Side-chain swaps in a nanobody against an Amycolatopsis acyl carrier protein

The starting design is a 112-residue nanobody modelled against a mostly helical patch of an acyl carrier protein from Amycolatopsis. All structures and binding effects here are computed and would need experiments to confirm them.

Target sequence: MSTTEEQVRTLLIEKLRVKPDALGADVTLEELSFDSLVLIELSLLLEKRFGIRLAEGELTGEHSIAGVAELVDGKEAAVR

Starting nanobody: EVQLVESGGGLVQAGGSLRLSCVASGITISDDIMAWYRQPPGNERDWVATIFGDRRVYADSVKGRFTVSRDNAKNTLYLQMNSLEPEDTATYYCWDLDDEIWGQGTLVTVSS

The two are predicted to dock like this:
Amino acid sequence: MSTTEEQVRTLLIEKLRVKPDALGADVTLEELSFDSLVLIELSLLLEKRFGIRLAEGELTGEHSIAGVAELVDGKEAAVR
Amino acid sequence: EVQLVESGGGLVQAGGSLRLSCVASGITISDDIMAWYRQPPGNERDWVATIFGDRRVYADSVKGRFTVSRDNAKNTLYLQMNSLEPEDTATYYCWDLDDEIWGQGTLVTVSS
């Protein structure tokens, strides 16, 4: 598990109150019952934590936690 | 002591305008994700707007009529509400996502 993925899991637990036992290896955001508001909140939390910018619709319910981490990693590389 | 205190609510006719303020004390909100929510009478609390840095995001029901802003020197969050409708009647709350703190609310009543 990447450092980015660990940090994303921590944000989910600490800021969005996801229970740790709901965070399986392949769980998607829609399986966590994230609606559009929660996706907006997660997007802003990611922007703040990683210093990136996410366009509307880039983060979706179809993302797994690893998929979110890959998105963040790609954005971090572009900002540098 | 950490608190958020809303003000600026009141009675206004439909089509009118109000500006709400949320003053933070005990914390600094300049780098926080801040939001406005509202609770219509007898209903659940609904999201209105969120601000972080230069990002401003609005619920569809208020886009084009409401503007969220922040004055970092005054540690204050604002909600400018224009073209008010009776459906905007609610108690308005500010929320600090980072520190997980709600304000106590300010009542807005829009008469027809």
């Amino acid at each position: 598990m990447s450092t980015t993925e660990e940090q994303v899991r921590t944000l989910l637990i600490e800021k969005l109150r996801v229970k740790p036992d709901a965070l399986g290896a392949d769980v998607t955001l829609e399986e966590l019952s994230f609606d559009s508001l929660v996706l907006i909140e997660l997007s802003l939390l990611l922007e703040k934590r990683f210093g990136i910018r996410l366009a509307e619709g880039e983060l979706t319910g179809e993302h797994s936690i690893a998929g979110v981490a890959e998105l963040v990693d790609g954005k971090e590389a572009a900002v540098r | 002591e950490v608190q958020l205190v809303e003000s600026g609510g009141g009675l206004v006719q439909a089509g009118g305008s109000l500006r709400l303020s949320c003053v933070a004390s005990g914390i600094t909100i300049s780098d926080d994700i801040m939001a406005w929510y509202r609770q219509p009478p007898g209903n659940e609390r609904d999201w209105v707007a969120t601000i972080f840095g230069d990002r401003r995001v609005y619920a569809d029901s208020v886009k084009g009529r409401f503007t969220v802003s922040r004055d970092n020197a005054k540690n204050t969050l604002y909600l400018q509400m224009n073209s008010l409708e009776p459906e905007d009647t609610a108690t308005y709350y500010c929320w600090d996502l980072d520190d997980e703190i709600w304000g106590q609310g300010t009542l807005v009543t829009v008469s027809s």

Numbering runs sequentially along each chain, not by an antibody scheme. The binder's Ile33 (CDR1), Trp47 (framework), Thr50, Phe52 and Val57 (CDR2) and Leu97 (CDR3) cover a hydrophobic strip formed by the target's Leu37, Ile40, Leu44 and Leu45. Around it, salt bridges join the binder's Asp32 and Asp98 to target Lys48, Asp54 to target Arg53, Arg55 to target Glu47, and Glu100 to target Arg17. Each mutant carries swaps in the binder and is made from the running best, initially this design.

According to the structural model, Ile33Glu with Asp54Thr greatly decreases binding to the target. Ile33 rests on the target's Leu44 and Leu45, and Asp54 pairs with target Arg53. The mutant cannot be placed reliably, so its contacts are unknown, but a carboxylate against leucines and a missing salt bridge could both be costly. The starting design stays.

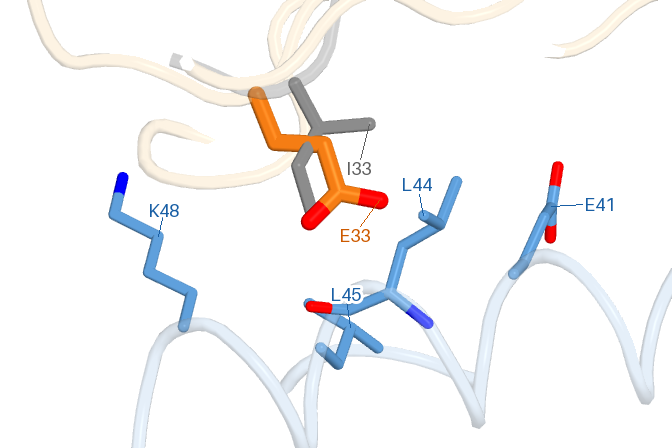
Ile33Glu near target Glu41, Leu44, Leu45 and Lys48, with the old side chain gray, the new one orange and the target's residues blue. Each close-up shows one of several predicted models, with close polar atoms joined by dashes; the description keeps to bonds found in a majority of the models.

What Arg55Lys with Val57Ile does to predicted binding is improve it. Lys55 keeps the salt bridge to target Glu47 and a hydrogen bond to the backbone of target Leu54. It lies against Glu47 instead of the target's Leu44 and Arg53, though still near Arg53's like charge. Ile57, one carbon larger than valine, reaches target Leu44 as well as Ile40, while binder Trp47 loses touch with Ile40. Fuller hydrophobic packing at 57 may help, but either swap could be responsible. Both enter the running best.

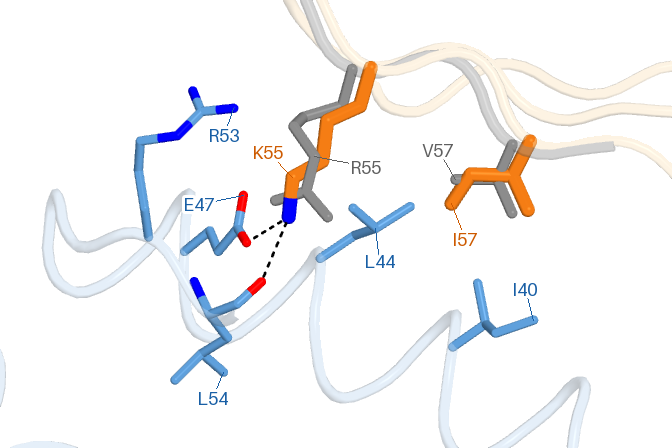
Arg55Lys and Val57Ile with target Ile40, Leu44, Glu47, Arg53 and Leu54.

Where Ser30Glu and Ile57Val are made, the binder's predicted affinity slips. Position 30 has no lasting target contact as either residue. Valine at 57 keeps target Ile40 but gives up Leu44, and binder Leu97 loses a contact it makes with target Glu41 in the running best. This suggests that isoleucine's extra carbon is useful, although the new charge at 30 may also matter. Neither swap is kept.

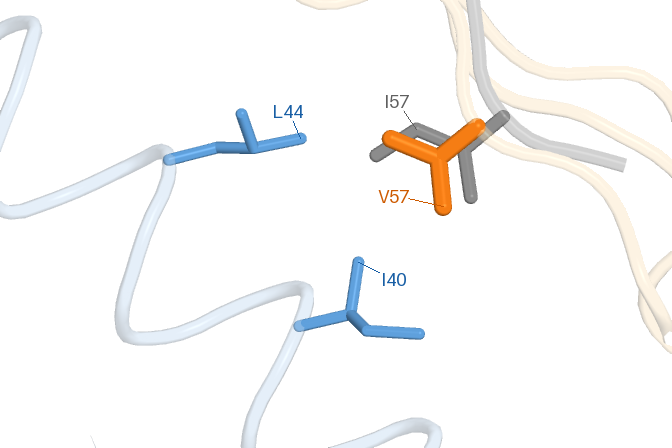
Ile57Val with target Ile40 and Leu44.

For Lys55Leu with Leu97Gln, computed binding deteriorates sharply relative to the running best. No dependable bound arrangement emerges. Leucine cannot replace Lys55's salt bridge to target Glu47, and glutamine puts a polar amide where Leu97 lies against target Glu41 and Leu45. Either change could account for the loss, and both are dropped.

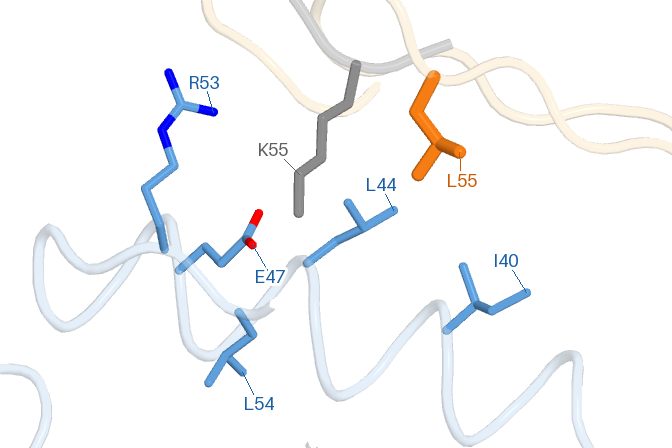
Lys55Leu with target Ile40, Leu44, Glu47, Arg53 and Leu54.

In the structural model, Asp32Glu with Lys55Ile strongly decreases binding. The mutant's position on the target is uncertain. Glutamate retains the charge that Asp32 offers target Lys48, whereas isoleucine removes the charge facing target Glu47. The swap at 55 is chemically more drastic, but the pair does not separate the two effects, and the running best stands.

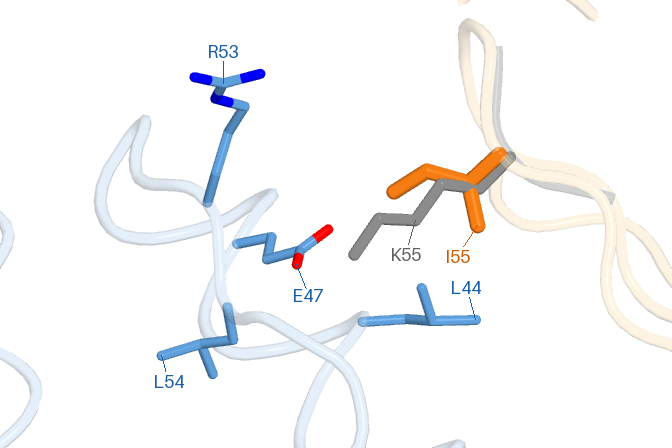
Lys55Ile with target Leu44, Glu47, Arg53 and Leu54.

The effect of Phe52Leu with Asp54Arg on predicted binding is to reduce it greatly. Phe52's ring lies across target Leu44 and Lys48, a surface that leucine may cover less well. Arginine at 54 would turn the attraction to target Arg53 into repulsion. Both explanations are inferred from the old contacts, since the mutant has no trustworthy pose, and it is set aside.

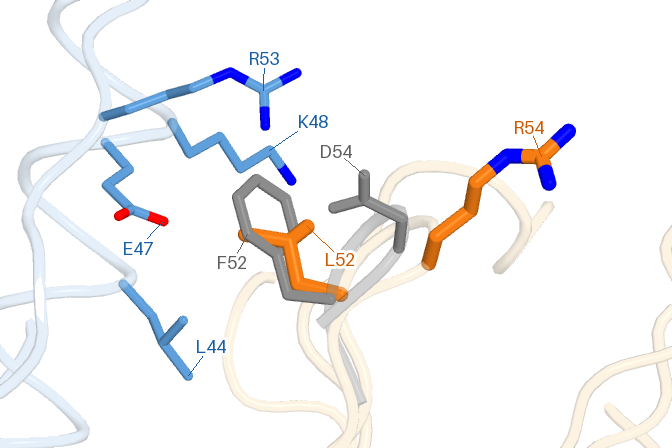
Phe52Leu and Asp54Arg with target Leu44, Glu47, Lys48 and Arg53.

Where Asp32Trp and Asp98Gln are made, modelled affinity falls steeply. Trp32 finds no stable partner. Gln98 still lies against target Lys48 and keeps its backbone hydrogen bond to target Lys15, but both salt bridges to Lys48 are gone. That lysine appears to need a countercharge as well as contact. The aspartates stay.

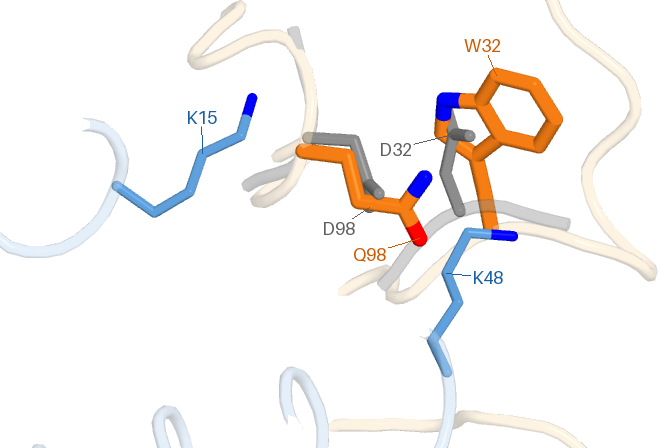
Asp98Gln and Asp32Trp with target Lys15 and Lys48.

For Asp32Gln with Lys55Thr, predicted binding is far weaker than in the running best. Gln32 only grazes target Lys48. Thr55 just brushes target Leu44, without lysine's links to target Glu47 and Leu54. Binder Asp54 also loses its bridge to target Arg53, and a new contact between binder Ile33 and target Lys48 apparently cannot offset so much lost charge pairing. The mutant is discarded.

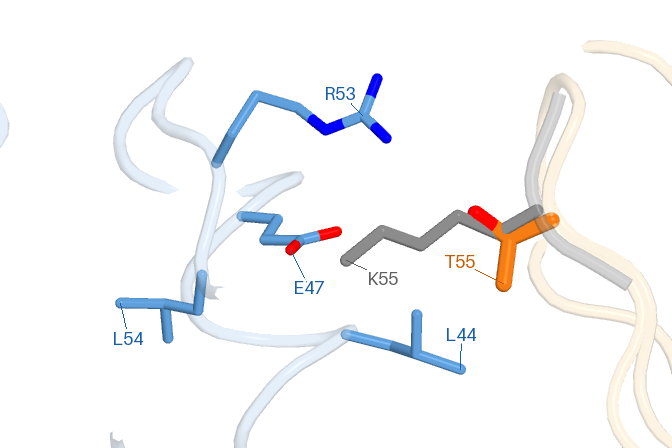
Lys55Thr with target Leu44, Glu47, Arg53 and Leu54.

According to the model, Asp31Pro with Phe52Glu decreases binding by a wide margin. The new contacts cannot be read with confidence. Asp31 hydrogen-bonds to target Lys48 through its backbone, which proline could reshape, and glutamate at 52 replaces an aromatic ring with a charge beside target Leu44. Neither swap is carried forward.

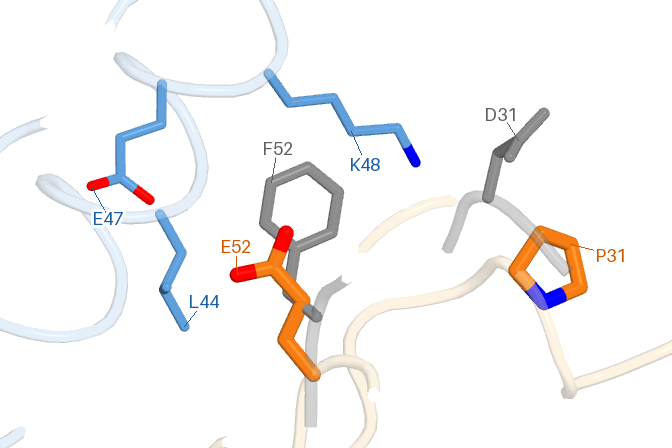
Phe52Glu and Asp31Pro with target Leu44, Glu47 and Lys48.

What Lys55Arg with Leu97Ile does to computed binding is reduce it severely. Arg55 still bridges to target Glu47, but presses against the like-charged target Arg53 and lacks the hydrogen bond to target Leu54. Ile97 keeps target Glu41 and loses Leu45. Arginine makes the Leu54 bond in the starting design, so it can fit here, and isoleucine's branching nearer the backbone may be part of the cost. The running best is unchanged.

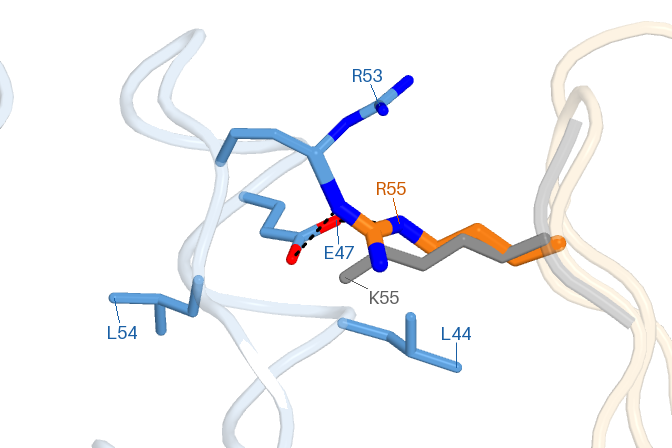
Lys55Arg with target Leu44, Glu47, Arg53 and Leu54.

Where Arg56Leu and Glu100Asn are made, the binder's predicted affinity climbs. Neither arginine nor leucine at 56 has a steady contact with the target, and Asn100 only skims target Arg17, where glutamate forms a salt bridge. The contacts do not explain the gain. Both swaps join Lys55 and Ile57 in the running best.

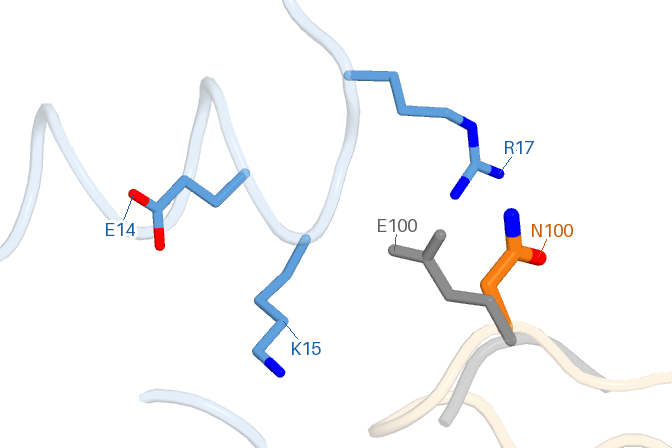
Glu100Asn with target Glu14, Lys15 and Arg17.

For Asp31Met with Ile33Leu, modelled binding deteriorates greatly. The mutant settles into no convincing pose. Methionine could in principle keep Asp31's backbone bond to target Lys48, but it removes a negative charge nearby. Leucine is hydrophobic like Ile33, yet its different shape may fit target Leu44 and Leu45 less well. Both swaps are left behind.

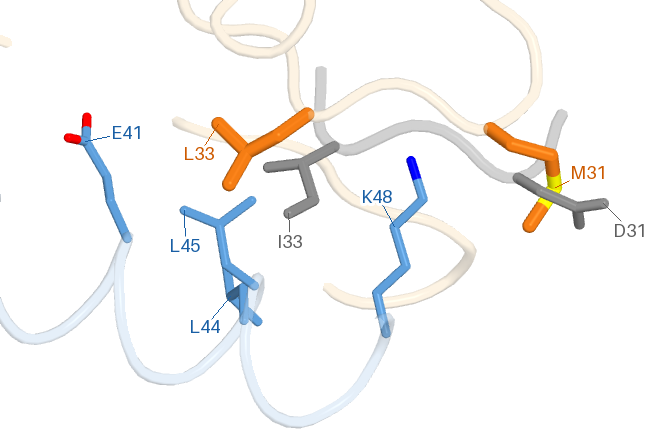
Ile33Leu and Asp31Met with target Glu41, Leu44, Leu45 and Lys48.

The structural model indicates that Thr50Asn with Asp54Glu decreases binding. Asn50 sits against target Leu44, which threonine hardly reaches. The binder's Tyr37, Phe52 and Lys55 gain contacts with target Leu37, Glu47 and Leu44 respectively, and Lys55 is no longer close to target Arg53. The longer Glu54, however, loses the bridge to Arg53 despite keeping its charge. That loss, or a polar amide against leucine, may outweigh the added packing. The mutant is not kept.

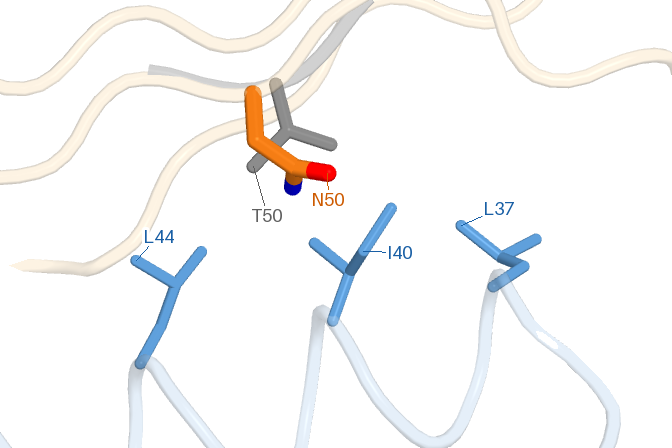
Thr50Asn with target Leu37, Ile40 and Leu44.

What Phe52Tyr with Lys55Arg does to predicted binding is essentially nothing. Tyrosine covers target Leu44 and Lys48 as phenylalanine does. Arg55 keeps the bridge to target Glu47 and touches Leu44, though the hydrogen bond to target Leu54 disappears, as does one from binder Tyr37 to target Glu41. Retaining the ring and the positive charge seems sufficient here, which also casts more suspicion on Leu97Ile in the earlier Lys55Arg mutant. The running best keeps Phe52 and Lys55.

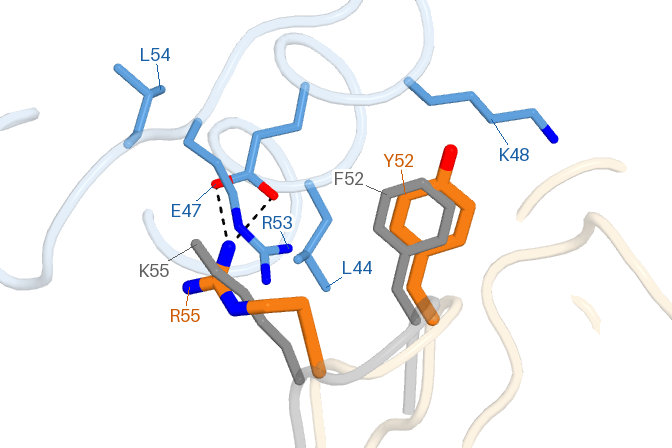
Lys55Arg and Phe52Tyr with target Leu44, Glu47, Lys48, Arg53 and Leu54.

Where Phe52Glu and Lys55Phe are made, expected affinity drops sharply. No reliable complex is found. The pair takes the ring off target Leu44 and Lys48, removes the positive partner of target Glu47 and adds an acid nearby, so poorer packing and repulsion are both plausible. Neither swap is retained.

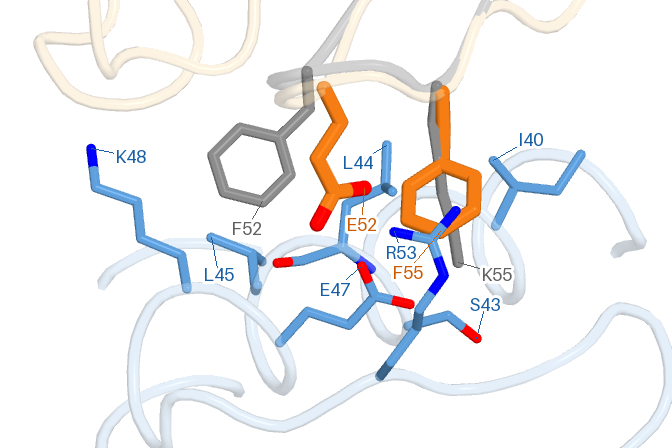
Lys55Phe and Phe52Glu laid onto the earlier design's pose, with target Ile40, Ser43, Leu44, Leu45, Glu47, Lys48 and Arg53.

For Ile33Ala with Phe52Ser, computed binding falls far below that of the running best. The original side chains together cover target Leu44, Leu45 and Lys48. Shrinking both probably leaves much of that surface bare, although the mutant's placement is too uncertain to show it. The larger residues stay.

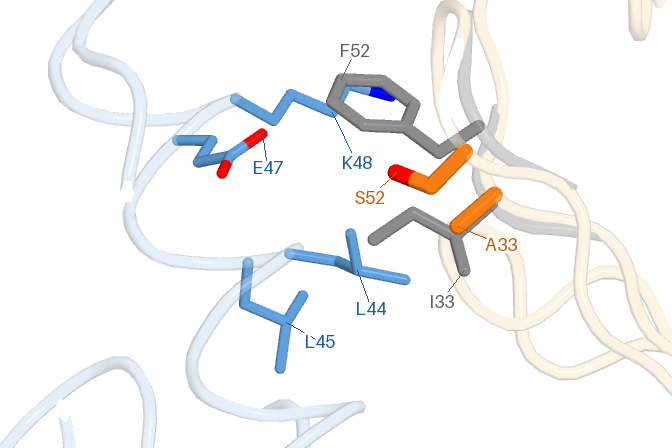
Phe52Ser and Ile33Ala laid onto the earlier design's pose, with target Leu44, Leu45, Glu47 and Lys48.

According to the structural model, Asp32Glu with Trp95Lys greatly decreases binding. Glu32 preserves the salt bridge to target Lys48. Lys95 lacks tryptophan's glancing contacts with target Arg17 and Glu41, and binder Leu97 comes off target Leu45. Trp95 may therefore help position CDR3, though Asp32Glu appears in two poorly faring mutants and cannot be cleared. Both swaps are dropped.

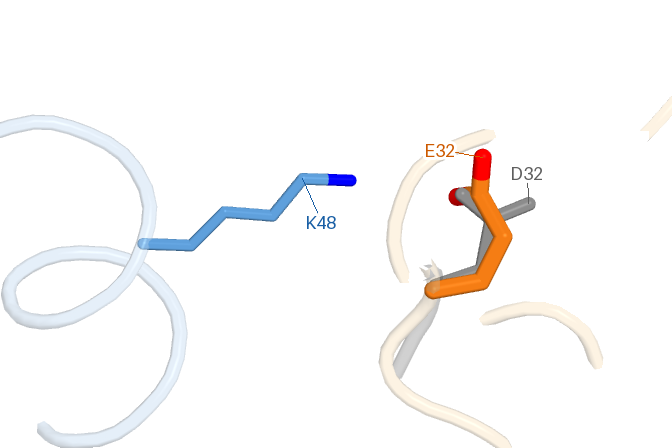
Asp32Glu with target Lys48.

The best design overall carries Arg55Lys, Arg56Leu, Val57Ile and Glu100Asn. It is predicted to bind far better than the start, with a confidently modelled interface.

Final nanobody: EVQLVESGGGLVQAGGSLRLSCVASGITISDDIMAWYRQPPGNERDWVATIFGDKLIYADSVKGRFTVSRDNAKNTLYLQMNSLEPEDTATYYCWDLDDNIWGQGTLVTVSS

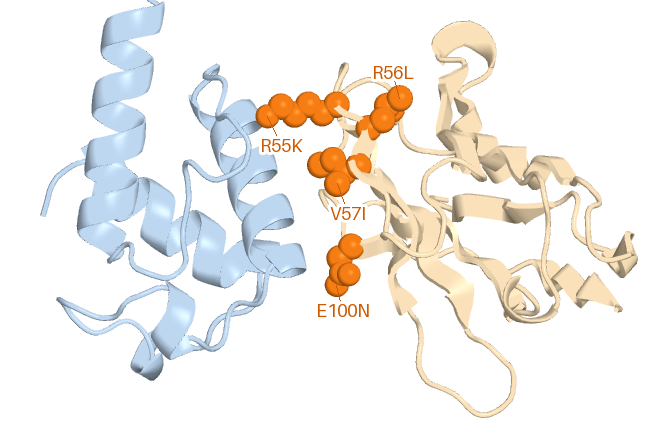
The whole final complex, with the target pale blue, the binder pale orange and the side chains that differ from the start as orange spheres.

The predictions favor a binder that covers the target's hydrophobic strip with closely fitting side chains: isoleucine at 33 on target Leu44 and Leu45, phenylalanine or tyrosine at 52 on target Leu44 and Lys48, and leucine at 97 on target Glu41 and Leu45, perhaps supported by binder Trp95. Isoleucine also appears preferable at 57, over target Ile40, although its extra contact with Leu44 is absent from the final model.

Around the strip, they favor aspartates at binder positions 32 and 98 for target Lys48, aspartate at 54 for target Arg53, and lysine, or possibly arginine, at 55 for target Glu47. The final model also keeps hydrogen bonds from binder Tyr37 to target Glu41 and from the backbones of binder Asp31 and Asp98 to target Lys48 and Lys15. The salt bridge to target Arg17 seems dispensable, at least alongside Arg56Leu.

Because every mutant pairs two swaps, these preferences for single positions remain inferences. The predictions argue against charged or small residues at binder positions 33 and 52, and against neutralizing or reversing the charges facing target Glu47, Lys48 and Arg53. Even conservative swaps, such as exchanging leucine and isoleucine or lengthening aspartate to glutamate, call for caution on this surface.